# Mutating a nanobody against a putative copper/potassium-transporting ATPase

The target is a putative copper/potassium-transporting ATPase from Cytophagales, possibly just one domain of it.

Target sequence: MKTHTFEHTNIKCAACEEKIQGAFAQEARIDSFQVDLQHADRPLTVQTGDNMTTEEVSNLIYKAGYEAKPAKKGLFKKLFNK

Starting nanobody, numbered sequentially: QVKLEESGGGSVQAGGSLRLSCAASGHSFSNKIMGWFRQVPGKEREGVARIYTGVGVTWYADSVRDRFTISQDNAKNTVYLQMNSLKLEDTAIYYCTLGNFKLRPGEEPERVWGQGTQVTVSS

A model of the two together, with the target as the first chain:
């Protein structure tokens, strides 16, 4: 199982989350997801099988009408402010 | 702990039909994603069909679309896979799965797998 993290999204409301849920339900490689609507950046995590890339997840988000910025990886992530 | 009870597998001639059942116990049946994956020995598991029990949204692999139908009986915590017009390439072990799809705050990802049931299609 692979976790994809998007630190910034424009998924702003419950209705937006339901659209994303509907789009993700169409992709069998997606196991689960969570959007934090209470955080100003509306971060999103998505759990998938190992055969799905973060770019493919990003493409599904875009097709649903939304945008998500993948989390930066490596050393500087530890210094990233919440 | 959630347990899955699978049934309905077996052998059938090409063109025939089978109905798989998967009953879930020990959980609320709402707000889950259930369905089947299948695996041919030596190959990766592939998704076959799934249903989001909260809203009834379904998904099917292209290879089974229009031949297989997934449905739910929420009173029995059971999903069904009706497999029509079966082909030789549908031969596989079919695994029922259940998972939480939209995670609530503090909820961890979960996926439960059945033991698998053999489906064999012969000419």
């Amino acid at each position: 199982m692979k976790t994809h993290t998007f630190e910034h999204t424009n998924i702003k409301c419950a209705a937006c989350e339901e659209k994303i849920q509907g789009a993700f339900a169409q992709e069998a490689r997606i196991d689960s997801f969570q959007v934090d609507l209470q955080h100003a950046d509306r971060p999103l995590t998505v759990q998938t099988g190992d055969n799905m890339t973060t770019e493919e997840v990003s493409n599904l988000i875009y097709k649903a009408g939304y945008e998500a910025k993948p989390a930066k990886k490596g050393l500087f992530k530890k210094l990233f402010n919440k | 702990q959630v347990k899955l009870e699978e049934s309905g597998g077996g052998s059938v001639q090409a063109g025939g039909s089978l109905r798989l059942s998967c009953a879930a116990s020990g959980h609320s049946f709402s707000n889950k994603i259930m369905g089947w994956f299948r695996q041919v020995p030596g190959k990766e598991r592939e998704g076959v069909a799934r249903i989001y029990t909260g809203v009834g949204v379904t998904w099917y692999a292209d290879s089974v679309r229009d031949r297989f139908t997934i449905s739910q009986d929420n009173a029995k915590n059971t999903v069904y896979l009706q497999m029509n017009s079966l082909k030789l390439e549908d031969t596989a072990i079919y695994y029922c799965t259940l998972g939480n799809f939209k995670l609530r705050p503090g909820e961890e990802p979960e996926r439960v797998w059945g033991q698998g049931t053999q489906v064999t299609v012969s000419s």

All structures and binding outcomes here are computed, and none has been checked by experiment.

## Step 1: F29I

Q: Is any binding penalty predicted from F29I?

A: None; it brings a predicted bonus. Neither Phe29 nor Ile29, in the binder's CDR1, touches the target steadily, so contacts do not explain the gain. The variant becomes the parent, the best design so far, on which the next mutation is made.

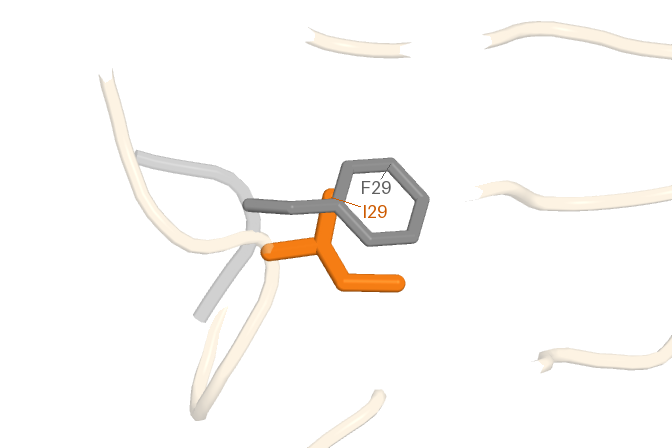
F29I, with no target residue near enough to draw; close-ups show old side chains gray, new ones orange and target residues blue. Each close-up shows one of several predicted models, with close polar atoms joined by dashes; the discussion ignores those that don't recur across predictions.

## Step 2: R50L, F101S, K102Y, E107D

Q: Is this set predicted to be affinity-enhancing, affinity-reducing or affinity-neutral?

A: Strongly affinity-reducing in the model, so the parent stays. In the parent, Arg50 in CDR2 hydrogen-bonds to the target backbone at Phe24, Ala25, Glu27 and Ile30. In CDR3, Phe101 nestles between a target helix and strand, Lys102 pairs with target Glu17, and Glu107 grazes target Gln34. The variant has no reliable docking position, and no single mutation can be blamed.

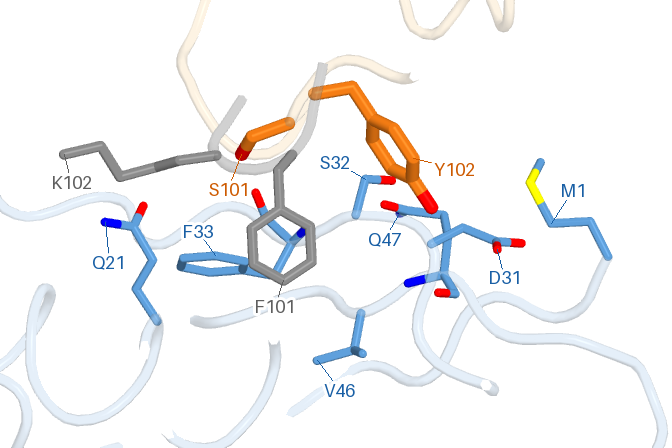
F101S and K102Y overlaid on the parent's pose, with target residues including Gln21, Asp31, Ser32 and Phe33.

## Step 3: V55L

Q: Is V55L expected to strengthen the binder's hold on the target?

A: Yes, predicted binding strengthens, and Leu55 is kept. Val55 in CDR2 has no steady target contact, whereas the longer leucine just reaches Gly22 on the target helix. Glycine leaves room for a neighbouring side chain, which may explain the benefit.

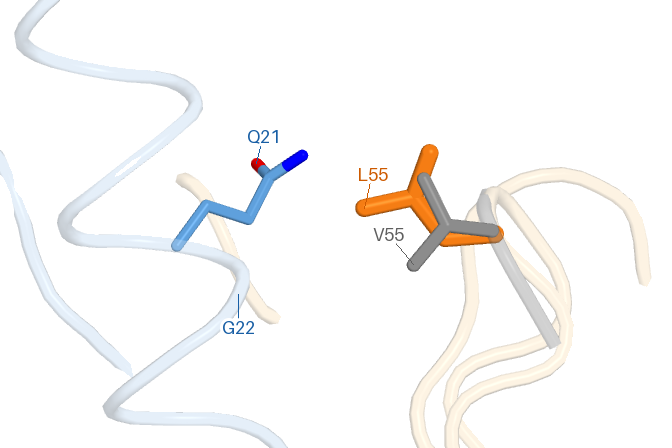
V55L beside target Gln21 and Gly22.

## Step 4: N100D, F101W, L103G, G106L

Q: True or false: relative to the parent, these mutations are predicted to favor binding.

A: False; they heavily disfavor modelled binding and are dropped. The parent's Phe101 and Leu103 both form backbone hydrogen bonds with target Phe33, while Asn100 and Gly106 only brush the target. Tryptophan may crowd the site, and glycine removes leucine's packing, but the variant cannot be placed confidently enough to tell.

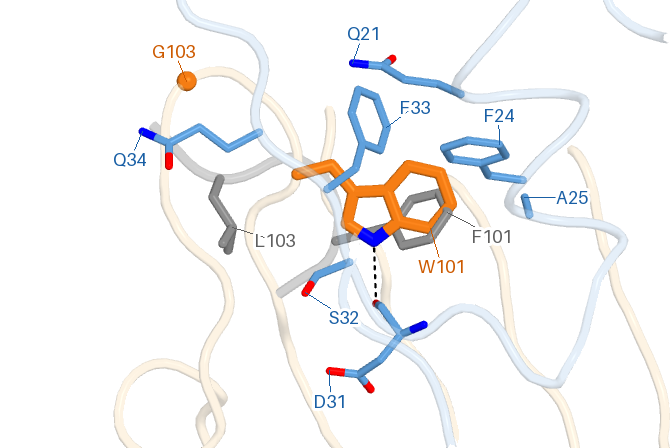
F101W and L103G with target Gln21, Phe24, Ala25 and Asp31 to Gln34.

## Step 5: R50L, V57T, K102H, L103T

Q: Is this variant predicted to bind worse than the parent?

A: Yes, far worse in the prediction, and it is discarded. No dependable complex emerges. Leucine cannot supply Arg50's side-chain hydrogen bonds. The other mutations alter binder residues that rest on the target: Val57 on Ala25 and Gln26, Lys102 on Glu17 and Phe33, and Leu103 on Ser32 to Gln34. Any could contribute.

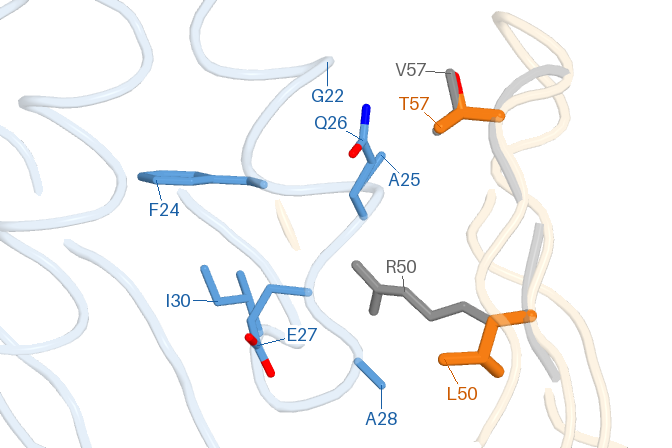
R50L and V57T overlaid on the parent's pose, near target Phe24 to Ala28 and Ile30.

## Step 6: R50Y, F101Y, P105A, G106S

Q: Does the model attach any binding penalty to this set?

A: Yes, a large predicted penalty, so the parent stands. The binding pose becomes uncertain. Tyrosine probably cannot reproduce Arg50's fan of hydrogen bonds, and at binder position 101 it adds a hydroxyl to a closely packed ring. Pro105 and Gly106 only skim target Gln34, though replacing them could reshape CDR3.

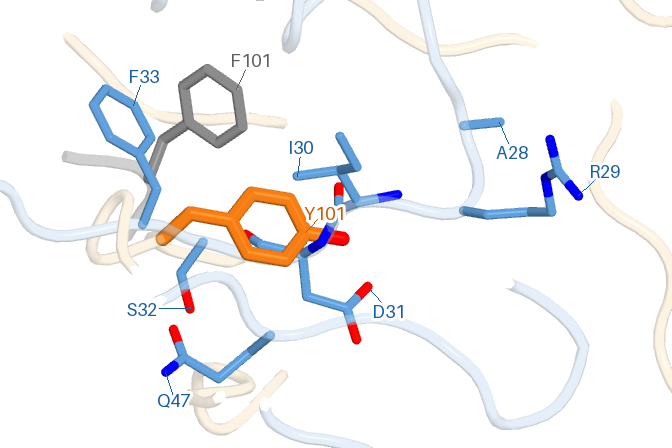
F101Y overlaid on the parent's pose, with target Ala28 to Phe33 and Gln47.

## Step 7: F101R

Q: How does the prediction categorise F101R: affinity-enhancing, affinity-reducing or affinity-neutral?

A: Sharply affinity-reducing as modelled, so Phe101 stays. Its ring lies against target Gln21, Phe24, Ala25 and Asp31 to Phe33. Arg101 keeps the backbone link to Phe33 but trades that packing for hydrogen bonds to the target backbone at Phe24, Glu27 and Ile30. The binder's Arg50 already uses those sites and now loses its bonds to target Ala25 and Glu27. The arginines probably compete, and new target contacts from Pro105 and Glu107 do not compensate.

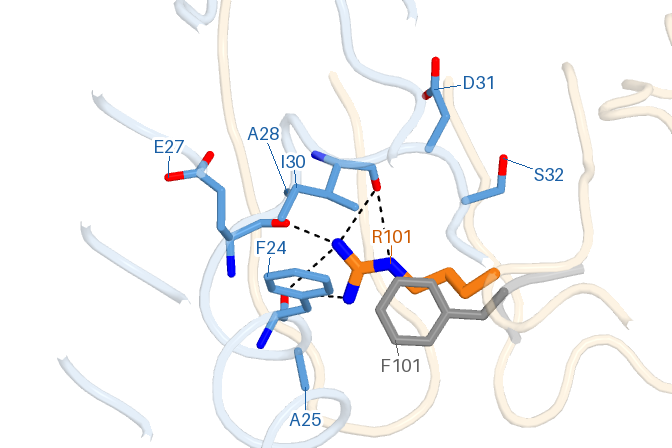
F101R with target Phe24, Ala25, Glu27, Ala28 and Ile30 to Ser32.

## Step 8: R50Y, L55A, F101L, L103A

Q: Do these mutations strengthen the binder's predicted hold?

A: No, computed binding gets much weaker, and none is kept. The model finds no convincing fit. Besides replacing Arg50, the set shrinks three hydrophobic binder side chains, including the two lying along the target strand. Lost packing is plausible, but the individual effects cannot be separated.

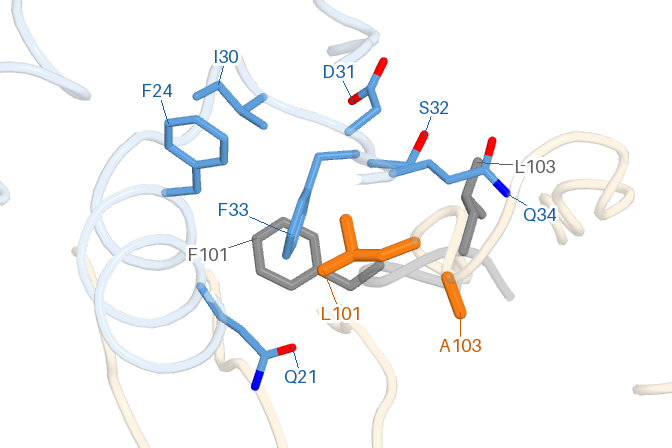
F101L and L103A overlaid on the parent's pose, with target Gln21, Phe24 and Ile30 to Gln34.

## Step 9: R50S

Q: True or false: R50S would favor binding in the model.

A: False; it strongly disfavors predicted binding, so Arg50 remains. Ser50 makes no steady target contact. The binder's Tyr52 and Val57 also lose their packing on the target helix, although Leu55, Phe101 and Pro105 gain contacts. Arginine's reach and positive charge probably suit the backbone carbonyls where that helix ends.

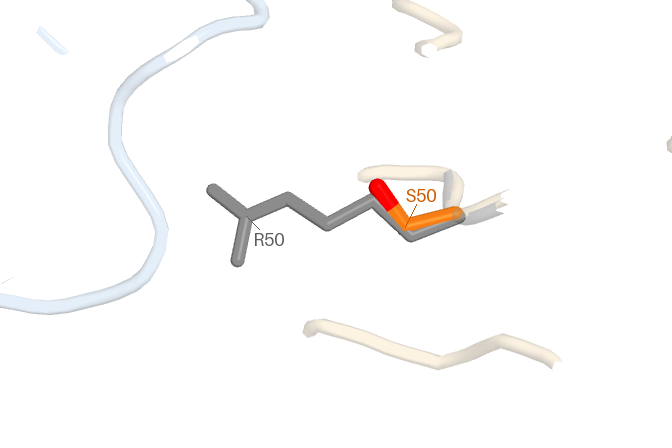
R50S, with the parent overlaid on the new pose and no target residue near enough to draw.

## Step 10: K102V, P105R

Q: Is the K102V, P105R variant worse than the parent in predicted binding?

A: No, it is predicted to be better and becomes the parent. Val102 gives up lysine's contact with target Glu17 and sits against target Gln21 and Phe33. The binder's Arg104 now forms a salt bridge with Glu17, and Arg105 forms another with target Asp36, where proline only grazed Gln34. Leu55 also settles onto target Glu18 and Gln21. Better packing and charge pairing may both help, but neither mutation is tested alone.

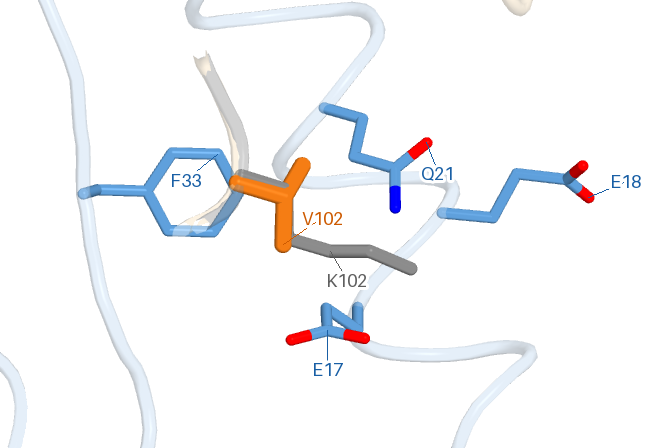
K102V with target Glu17, Glu18, Gln21 and Phe33.

## Step 11: R104Y, R105T

Q: Any predicted binding penalty from R104Y with R105T?

A: Yes, a heavy one in the model, so both arginines stay. Their uncharged replacements cannot form the salt bridges to target Glu17 and Asp36, and the variant has no trustworthy pose. Lost charge pairing is a likely cause, though each position's share is unknown.

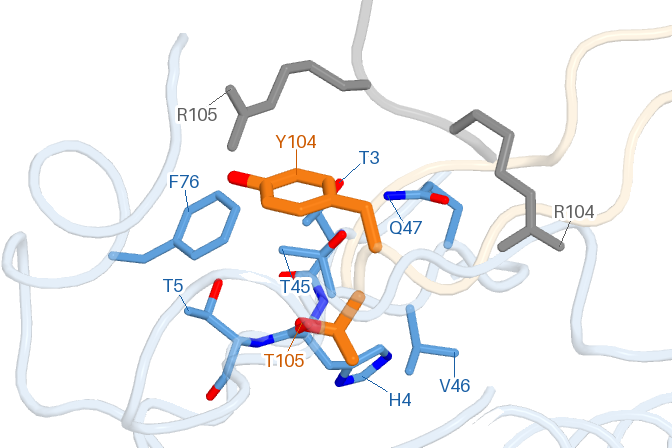
R104Y and R105T overlaid on the parent's pose, with target Thr3 to Thr5, Thr45 to Gln47 and Phe76.

## Step 12: S28T, I33L, G99S, E110Y

Q: Categorise this set's predicted effect: affinity-enhancing, affinity-reducing or affinity-neutral.

A: Affinity-enhancing as computed, and all four are carried forward. Leu33 in CDR1 lightly touches target Ile30 as well as Asp31, and Ser99 in CDR3 now brushes Asp31. Binder positions 28 and 110 have no steady contact before or after. Tyr52 loses a hydrogen bond to target Gln21, and Pro109 leaves target Gln47. These contacts do not clearly explain the gain.

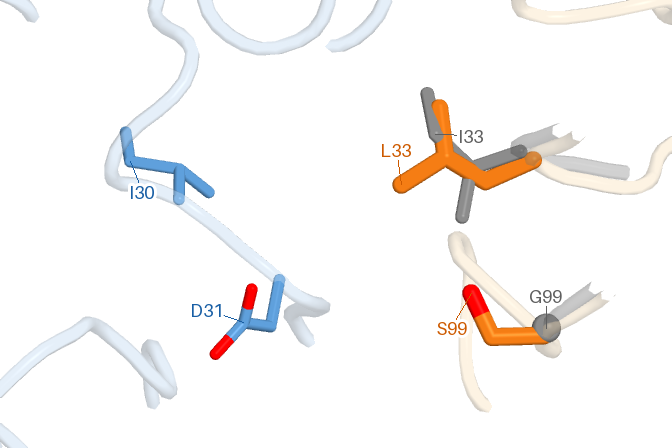
I33L and G99S beside target Ile30 and Asp31.

## Step 13: W59D

Q: Does W59D strengthen the modelled hold on the target?

A: No, predicted binding weakens, so Trp59 stays. This CDR2 ring covers target Ala28, whereas Asp59 touches target Gln26 instead. The binder's Arg50 gains a hydrogen bond to the Ala28 backbone, but that apparently does not replace the nonpolar cover.

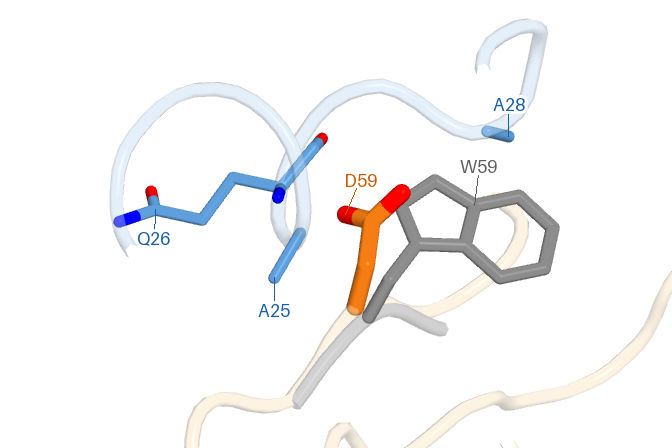
W59D with target Ala25, Gln26 and Ala28.

## Step 14: T58R, R105E

Q: True or false: relative to the parent, this pair is expected to favor binding.

A: False; predicted binding is about the same, and the parent is retained. Thr58 in CDR2 skims target Gln26, while Arg58 has no steady contact. In this parent, Arg105 hydrogen-bonds to target Gln38 rather than pairing with Asp36; Glu105 only grazes target Gln34. Unless the mutations offset each other, position 105 does not seem to need a positive charge.

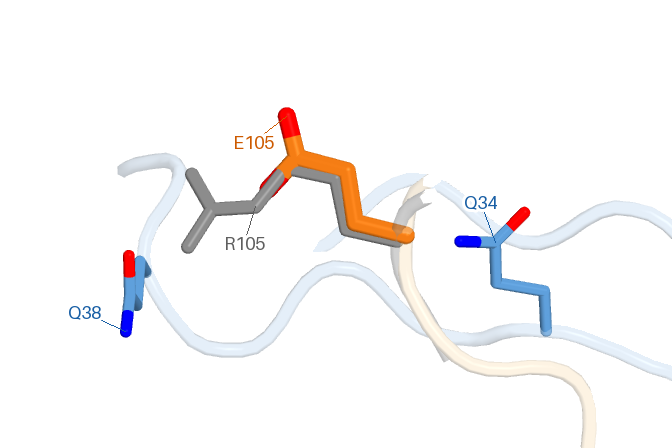
R105E near target Gln34 and Gln38.

## Step 15: L103S

Q: Is the L103S variant a worse predicted binder than the parent?

A: Yes, much worse as modelled, so Leu103 stays. Ser103 keeps the backbone hydrogen bond to target Phe33 and still touches Gln34, but no longer packs against target Ser32 or Phe33. The binder's Phe101 also loses Ser32, while Tyr52 regains its bond to target Gln21. Backbone pairing appears insufficient without a larger nonpolar side chain covering the strand.

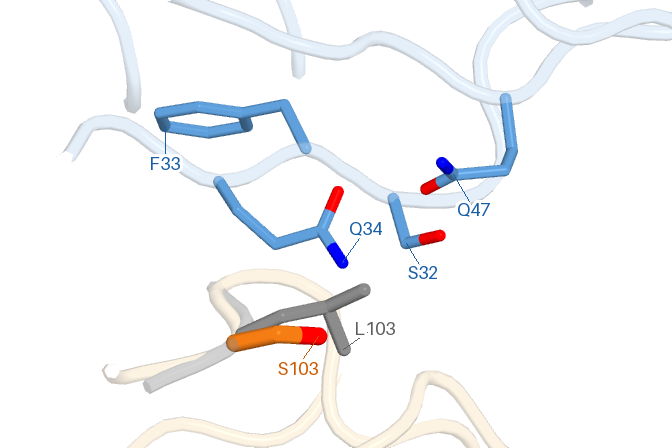
L103S with target Ser32 to Gln34 and Gln47.

## Step 16: I29F, L33I, S99G, R105P

Q: Is any binding penalty computed for restoring these starting residues?

A: Yes, a large predicted penalty, and the parent is kept. The light touches of Leu33 and Ser99 around target Asp31 disappear, as does Arg105's bond to target Gln38. Position 29 remains without steady contact, and Tyr52 again bonds to target Gln21. Such modest changes hardly explain the drop, so loop shape may matter.

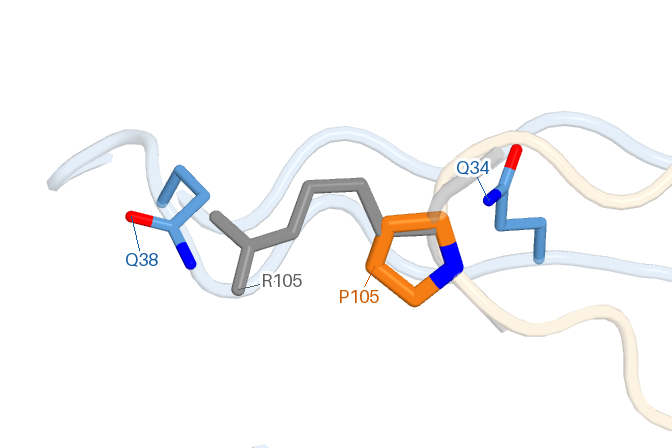
R105P near target Gln34 and Gln38.

## The best design

The step 12 design is the overall best, with far better predicted binding than the start and a confidently modelled interface. It carries S28T, F29I, I33L, V55L, G99S, K102V, P105R and E110Y.

Final sequence: QVKLEESGGGSVQAGGSLRLSCAASGHTISNKLMGWFRQVPGKEREGVARIYTGLGVTWYADSVRDRFTISQDNAKNTVYLQMNSLKLEDTAIYYCTLSNFVLRRGEEPYRVWGQGTQVTVSS

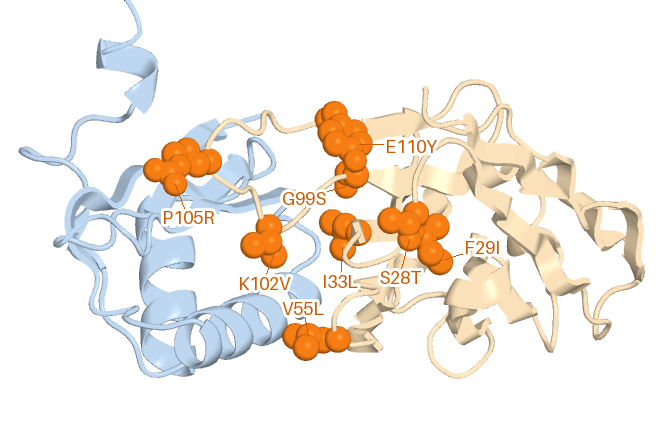
The final complex, with the target pale blue, the binder pale orange and side chains that differ from the start as orange spheres.

## What this target wants

The predictions favor three binder anchors, each supported by a single mutation. Arg50 offers a long hydrogen-bond donor to the backbone at the target helix's end. Phe101 supplies an aromatic ring between helix and strand. Leu103 provides nonpolar cover on the strand and, like Phe101, bonds to the backbone of target Phe33.

Around them, the predictions favor leucine at 55 against the helix and tryptophan at 59 over target Ala28. In the best model, Val102 adds packing, while Arg104 and Arg111 pair with target Glu17 and Asp31. Position 105 appears more tolerant, and Ile29 helps without steady contact.

The predictions argue against serine at 50 or 103, arginine at 101, aspartate at 59, and replacing Arg104 and Arg105 together with uncharged residues.